# Side-chain chemistry at a nanobody interface with urease subunit gamma

A surface that mixes nonpolar side chains with acidic groups and exposed backbone poses a chemical problem: a binder must cover the nonpolar parts while compensating the polar ones for any water it displaces. The site considered here, on urease subunit gamma from the Terrabacteria group, spreads such a mixture over helices, loops and strands. All structures and binding outcomes described below are computed rather than measured.

Target sequence: MQLTQREQEKLLIFVAAELARKRQQRGLKLNYPEAMAILTAEIMEAARDGRSVAEIMTFGTTILRREDVMDGIAEMITDVQVEATFPDGTKLVTLHDPIQE

Starting nanobody: QVQLQESGGGLVQPGGSLRLSCAASGFTFSDDSMYWVRQAPEKGLEWVSTINKKGDNTYYKDSVKGRFTVSRDNAKNTLYLQMNSLKPEDAAQYYCAKKGEFSLFGFYYGLDDLYRGQGTQVTVSS

The predicted pose of the binder on its target:
């Protein structure tokens, strides 16, 4: 199986997100790269699931809560941009302030 | 070697204004969101403001919203913070900051782990 460089990068994001989820399950507050990995992976999977950009932008604000992350992380992550593959093509998804409440 | 140099701090009366500047080098400035954080004596770092890489989205701590304005000039690699209606509680060392390079294996990447300069002191006294 040959993977493009971009596909390899996306697989590494998946691995990072799985590591972050395991840490979260152990009760750890997520740091910046852990939170970013989870948010990015969830967007990519929602796009693969065939959800619209609009649906993902709403869903994206429910993935992580402020209590899930270390102090300051919610404020550091104000825009998350993911180039995601949808059934009808590749689109840019931007989450604004995804870590609320 | 990321280099951030803050300037423009000083002593001001309550209600006064200051404009902070941050000269950036050693990285592609226009590729990164930038942050202002501050630290009062014997307190932890506090987030103040965020600006996205293009400069068209800005975010503020509630206590400074409407008084502070963050901006950037990507042609000059410079970040700014216009501070109006300054209050005694705004007195702090102000730092221009950015996140580091992507790392899956770092410990505790929070505000304390941002790349930041040496800071510029803002003092508000009557």
């Amino acid at each position: 199986m040959q993977l493009t460089q971009r596909e390899q990068e996306k697989l590494l994001i998946f691995v990072a997100a799985e590591l972050a989820r395991k840490r979260q399950q152990r009760g750890l507050k997520l740091n910046y790269p852990e939170a970013m990995a989870i948010l990015t992976a969830e967007i990519m999977e929602a796009a693969r699931d065939g959800r619209s950009v609009a649906e993902i932008m709403t869903f994206g604000t429910t993935i992580l809560r402020r209590e899930d992350v270390m102090d300051g992380i919610a404020e550091m992550i104000t825009d998350v941009q993911v180039e995601a593959t949808f059934p009808d093509g590749t689109k840019l998804v931007t989450l604004h302030d995804p870590i609320q409440e | 070697q990321v280099q951030l140099q803050e300037s423009g701090g000083g002593l001001v009366q309550p209600g006064g204004s200051l404009r902070l500047s941050c000269a950036a080098s050693g990285f592609t400035f226009s590729d990164d969101s930038m942050y202002w954080v501050r630290q009062a004596p014997e307190k932890g770092l506090e987030w103040v403001s965020t600006i996205n890489k293009k400069g068209d989205n800005t975010y503020y701590k509630d206590s400074v919203k409407g008084r502070f304005t963050v901006s950037r000039d990507n042609a000059k690699n410079t970040l700014y913070l216009q501070m109006n209606s300054l209050k005694p509680e705004d007195a702090a060392q102000y730092y221009c900051a950015k996140k580091g390079e992507f790392s899956l294996f770092g410990f505790y990447y929070g505000l304390d782990d941002l790349y930041r300069g040496q800071g510029t002191q803002v003092t508000v006294s009557s």

Numbering is sequential along each chain. Target residues are labelled as such, and all others belong to the binder. Each step is compared with the parent sequence, meaning the best design up to that point.

## Step 1: T50Q and Y59N

These CDR2 replacements together count as a predicted loss for binding. In the parent sequence, T50 hydrogen-bonds to the backbone of target E75, and Y59 rests against target T78 and D97. The variant cannot be placed reliably. A longer side chain at 50 or the missing ring at 59 could be responsible.

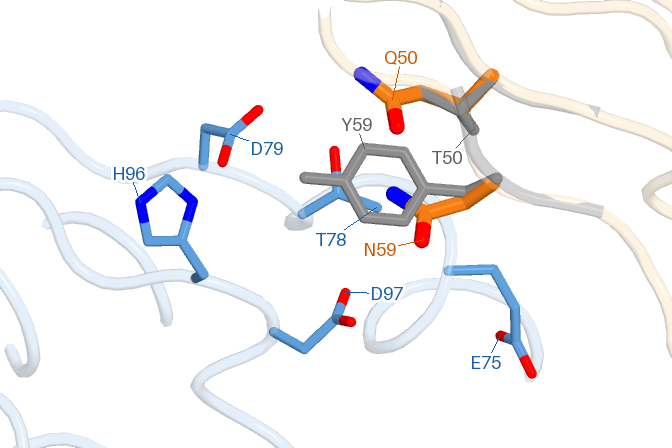
T50Q and Y59N overlaid on the parent pose, with old side chains gray, new ones orange and target E75, T78, D79, H96 and D97 blue. Only one of the repeated predictions is pictured each time, with dashes for its possible hydrogen bonds; the discussion ignores those that don't recur across predictions.

## Step 2: K99D and G110N

This CDR3 pair is expected to make the binder far less potent. In the parent sequence, K99 lies against target Y32, while G110 grazes target M70, I73 and M76. No dependable structure emerges for the variant, so charge reversal near an acidic surface and crowding at the glycine both remain conjectures.

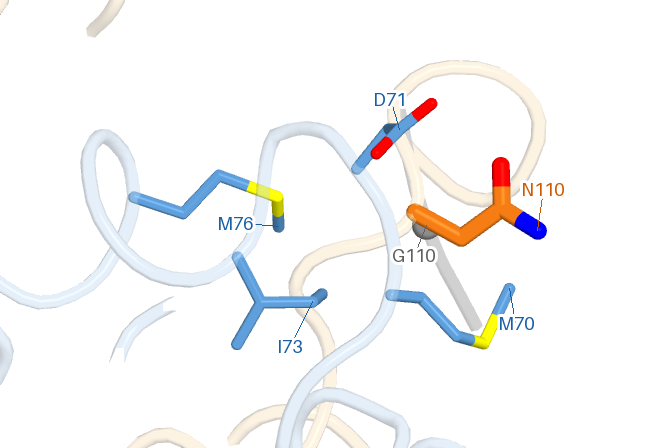
G110N overlaid on the parent pose, beside target M70, D71, I73 and M76.

## Step 3: L111Y

The computed consequence of L111Y, in CDR3, is stronger binding. Leucine contacts target G72 and M76, whereas tyrosine contacts target I73 and M76 and hydrogen-bonds to the backbone of target D71. Nonpolar packing combined with a polar anchor plausibly suits this loop. Elsewhere, framework W47 and CDR2 Y59 gain contacts, while Y109 releases target Y32 and P33. L111Y is carried forward.

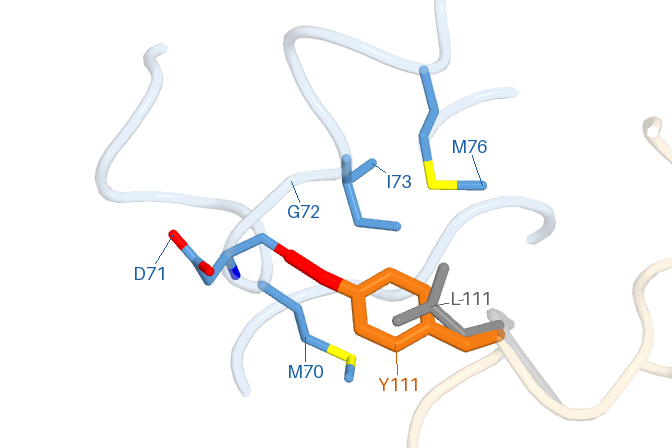
L111Y with target M70, D71, G72, I73 and M76, the old binder overlaid on the new pose.

## Step 4: N52H and N57R

These CDR2 replacements rank as a predicted gain. Neither asparagine holds a steady contact with the target. H52, by contrast, lies against target T78 and hydrogen-bonds to target D79, and R57 forms a salt bridge with target D97. Both appear to complement this acidic patch, although their contributions cannot be separated here. Both join the parent sequence.

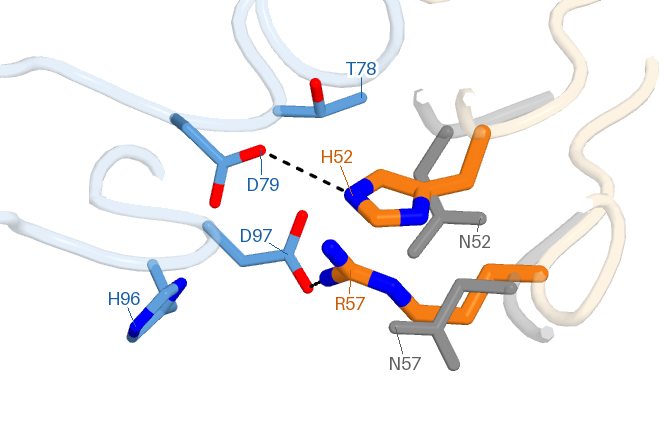
N52H and N57R with target T78, D79, H96 and D97.

## Step 5: S103M

S103M, in CDR3, is expected to leave the binder about equally potent. Serine only brushes target P33, and methionine finds no lasting partner, so the added nonpolar surface seems to go unused. S103 is retained.

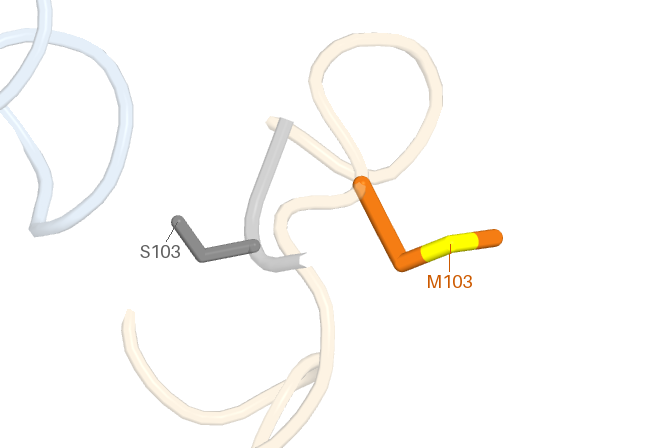
S103M, the old binder overlaid on the new pose, with no target residue near enough to draw.

## Step 6: D113F

The modelled effect of D113F, also in CDR3, is strengthened binding. Aspartate contacts only target P33, while phenylalanine spans target Y32, P33, I73 and M76. A carboxylate is costly to bury among such residues, and a ring probably covers them more favorably, even though L114 loses contact with target M76. D113F is carried forward.

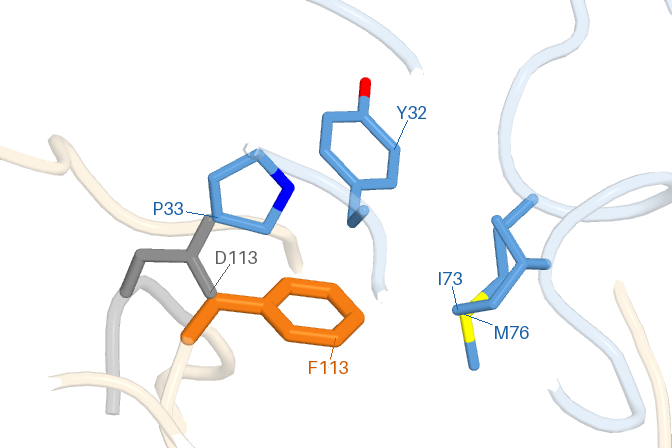
D113F with target Y32, P33, I73 and M76.

## Step 7: K99L

K99L counts as neutral for predicted binding. Leucine meets target Y32 as lysine does, suggesting that this CDR3 contact depends on hydrocarbon more than on positive charge. The parent sequence keeps K99.

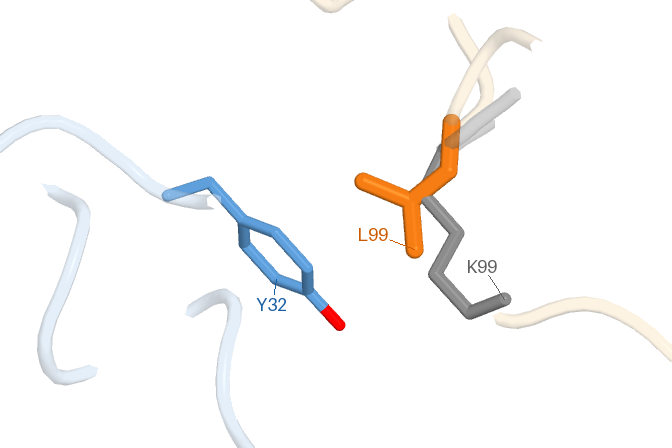
K99L beside target Y32.

## Step 8: F105L and F113H

This CDR3 pair is expected to leave potency roughly unchanged. L105 gives up the contact that F105 makes with target A16, and H113 keeps only target P33 among the partners of F113. The binder also shifts, breaking the Y111 hydrogen bond but bringing F107 to target A16, L19 and R23, which may compensate. Neither replacement is adopted.

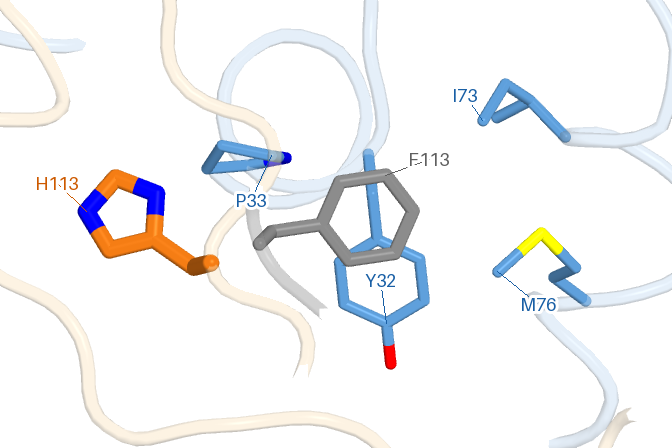
F113H with target Y32, P33, I73 and M76.

## Step 9: Y111I and F113M

The computed consequence of replacing both CDR3 rings is weaker binding. Y111 in the parent sequence contacts target M70 and M76 and bonds to the backbone of target D71, whereas I111 merely skims target N31 and P33. M113 retains only target P33, and the pose shifts. Hydrophobicity alone seems insufficient for this pair of positions.

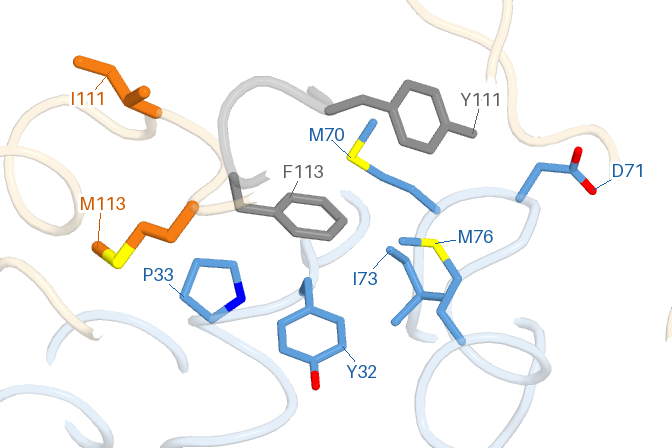
Y111I and F113M with target Y32, P33, M70, D71, I73 and M76.

## Step 10: Y35I and R57N

Y35I in CDR1 with R57N in CDR2 amounts to a predicted loss. Isoleucine still touches target M76 but cannot reproduce tyrosine's hydrogen bond to its backbone, and asparagine forfeits the salt bridge with target D97. S33 and T50 also lose hydrogen bonds. Either replacement could contribute.

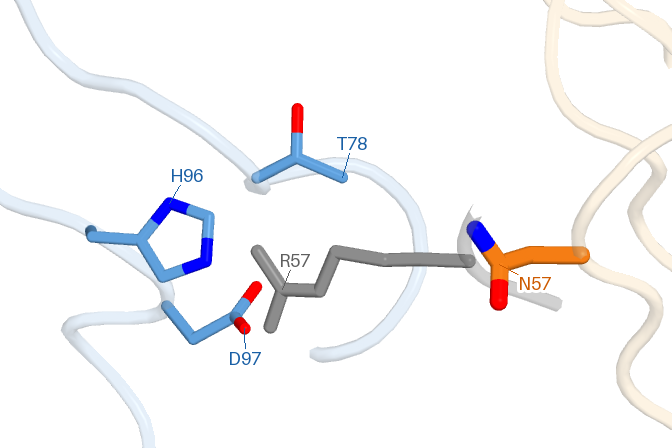
R57N with target T78, H96 and D97.

## Step 11: Y35M

Y35M is expected to make the binder far less potent. Methionine reaches target G72 and M76, but without tyrosine's backbone bond. The hydrogen bonds from S33 to target T78 and from T50 to target E75 vanish, as does the contact of W47 with target M76. A flexible chain here may fail to support the surrounding interface.

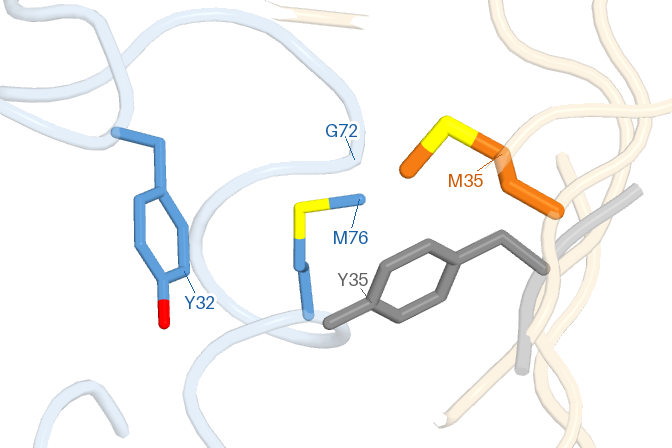
Y35M with target Y32, G72 and M76.

## Step 12: Y35F

The modelled result of Y35F is largely preserved binding. Phenylalanine stays against target M76 and lacks the hydroxyl's bond, yet the S33 and T50 bonds survive. Set beside isoleucine and methionine, this suggests that the ring matters more than its hydroxyl. Y35 remains in the parent sequence.

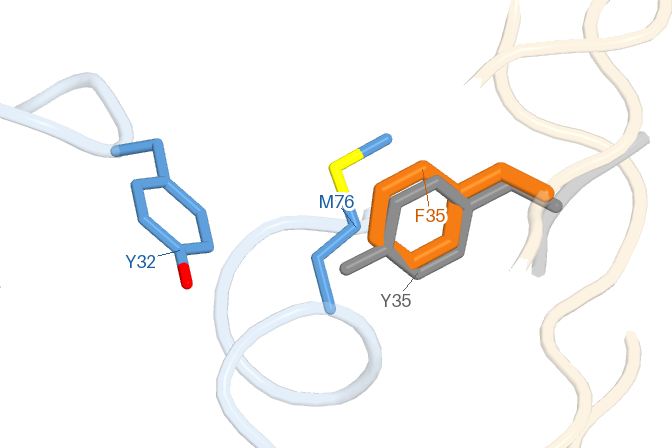
Y35F with target Y32 and M76.

## Step 13: G110V

G110V ranks as a predicted loss. Glycine lightly touches target N31 and M70, and valine settles against the latter. However, Y111 loses target M70, F113 loses target I73, and the Y108 backbone no longer bonds to target N31. Despite new contacts from F107 and L114, the branched side chain probably disturbs a CDR3 shape that glycine permits.

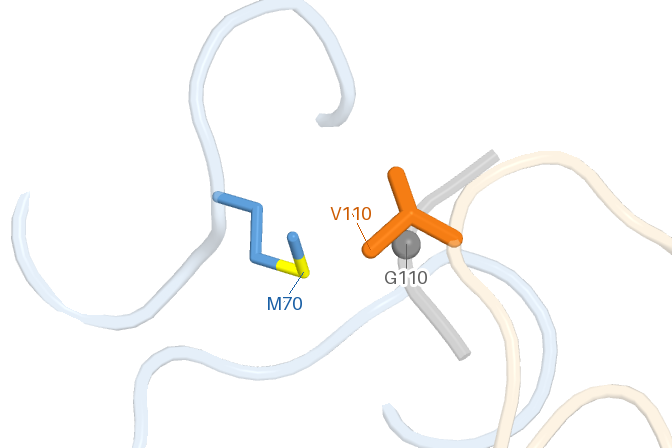
G110V beside target M70.

## Step 14: T50K and F102I

T50K in CDR2 with F102I in CDR3 is expected to lower potency. Both positions keep their partners: target E75 for K50, and target Y32 and P33 for I102. The cost may lie nearby, where S33 and Y35 lose hydrogen bonds and W47 leaves target E75, although other contacts form.

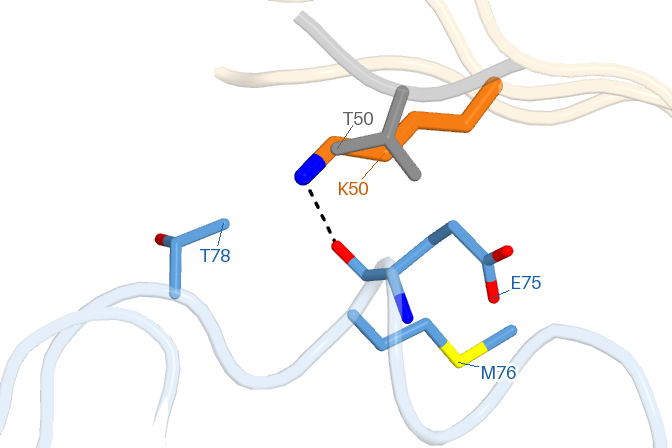
T50K with target E75, M76 and T78.

## Step 15: F105W and G110V

The computed consequence of this CDR3 pair is weakened binding. Tryptophan does not maintain phenylalanine's contact with target A16. V110 again meets target M70 in place of Y111, and the Y108 backbone bond is again lost. Since G110V is unfavorable alone, the effect of F105W remains unresolved.

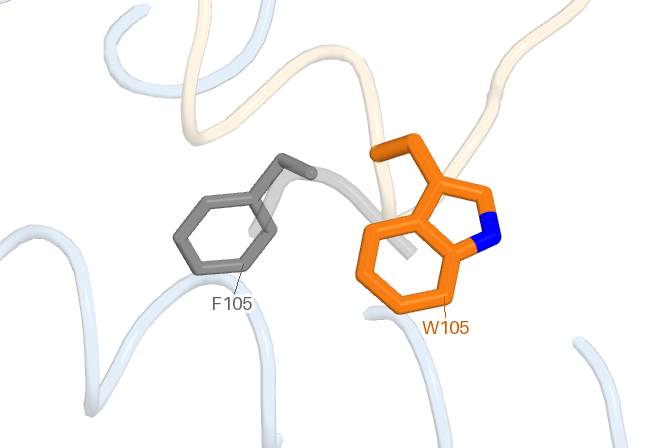
F105W, the old binder overlaid on the new pose, with no target residue near enough to draw.

## Step 16: R57K and F105L

Together, R57K and F105L count as a predicted loss. Lysine preserves the salt bridge with target D97, but H52 loses its bond to target D79 and Y59 leaves target T78. L105 again lacks the contact with target A16. Arginine may organize CDR2 in a way that charge alone cannot, though the paired replacement leaves this uncertain.

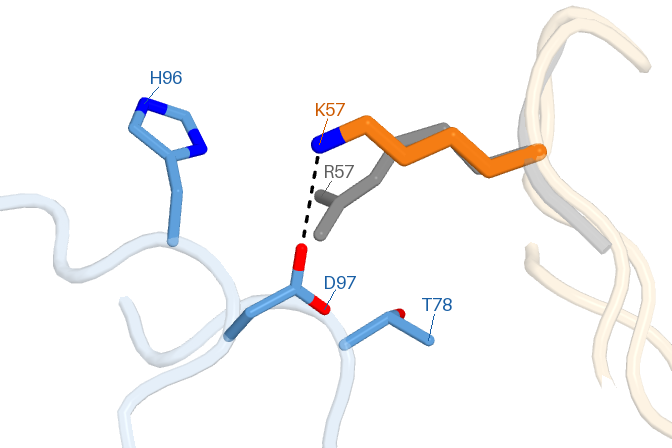
R57K with target T78, H96 and D97.

## Step 17: R57Y

R57Y is expected to render the binder less potent. The salt bridge with target D97 disappears, tyrosine finds no stable contact, and S33 and Y35 lose their hydrogen bonds. This single replacement supports the inference that a long, cationic side chain suits the acidic patch.

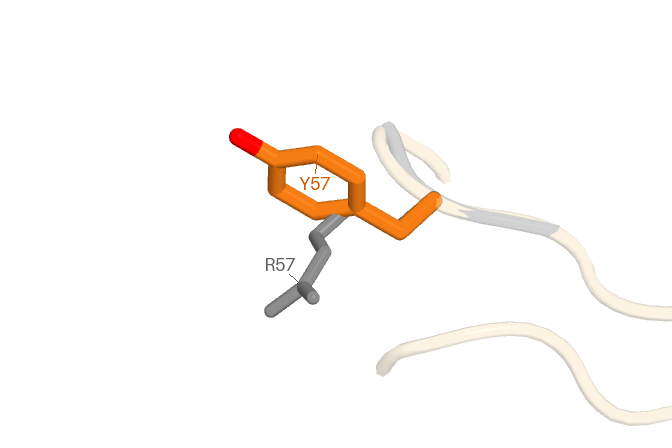
R57Y, the old binder overlaid on the new pose, with no target residue near enough to draw.

## Step 18: T50K

The modelled effect of T50K alone is weaker binding. Like threonine, lysine contacts target E75 and bonds to its backbone, but the losses at S33, Y35 and W47 seen in step 14 recur, even as K99 gains hydrogen bonds. F102I is therefore not needed to explain that earlier result. A compact residue at 50 seems to accommodate its neighbors better.

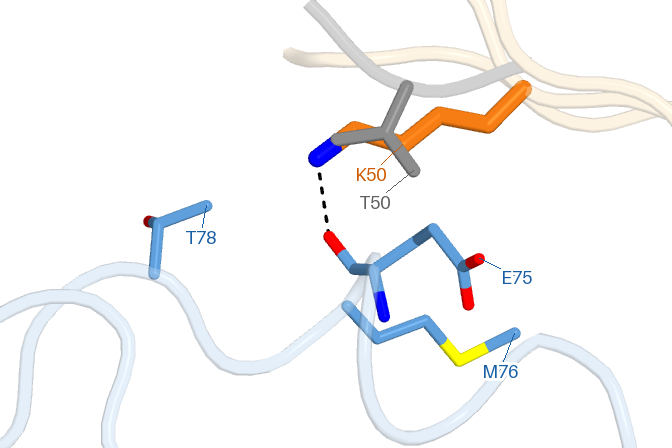
T50K with target E75, M76 and T78.

## The resulting design

The best design is that of step 6, which carries N52H, N57R, L111Y and D113F. Its predicted binding is far better than that of the starting nanobody, and its interface is modelled with moderate confidence.

Final sequence: QVQLQESGGGLVQPGGSLRLSCAASGFTFSDDSMYWVRQAPEKGLEWVSTIHKKGDRTYYKDSVKGRFTVSRDNAKNTLYLQMNSLKPEDAAQYYCAKKGEFSLFGFYYGYDFLYRGQGTQVTVSS

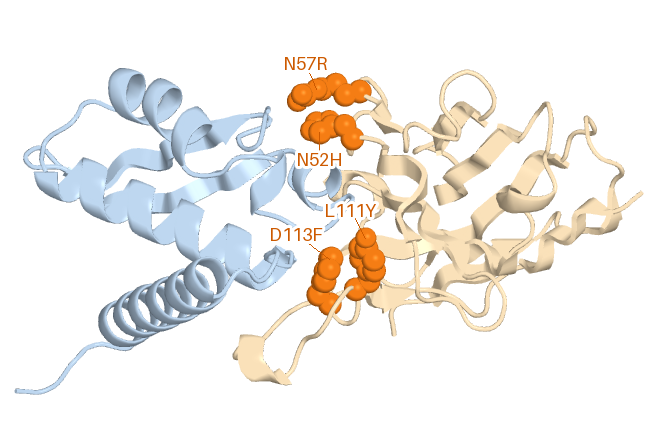
The final complex, with the target pale blue, the binder pale orange and the side chains that differ from the start as orange spheres.

## What the target favors

The predictions favor aromatic side chains around target M76: tyrosine or phenylalanine at 35, tyrosine at 111 to reach the backbone of target D71 as well, and phenylalanine at 113 to extend over target Y32, P33 and I73. Framework W47 adds to this packing. At the acidic patch formed by target D79 and D97, they favor H52 together with R57, supported by Y59. In the final model, S33 also bonds to target T78, and framework K61 pairs with target D71.

They also favor keeping two positions small, with threonine at 50 and glycine at 110, whereas leucine at 99 and methionine at 103 are tolerated without benefit. They argue against nonaromatic residues at 35, long side chains at 50, added bulk at 110, removal of R57, and loss of the rings at 111 and 113 together. Several disfavored replacements keep their own contacts while their neighbors lose theirs, so each side chain is best judged by its effect on the whole interface.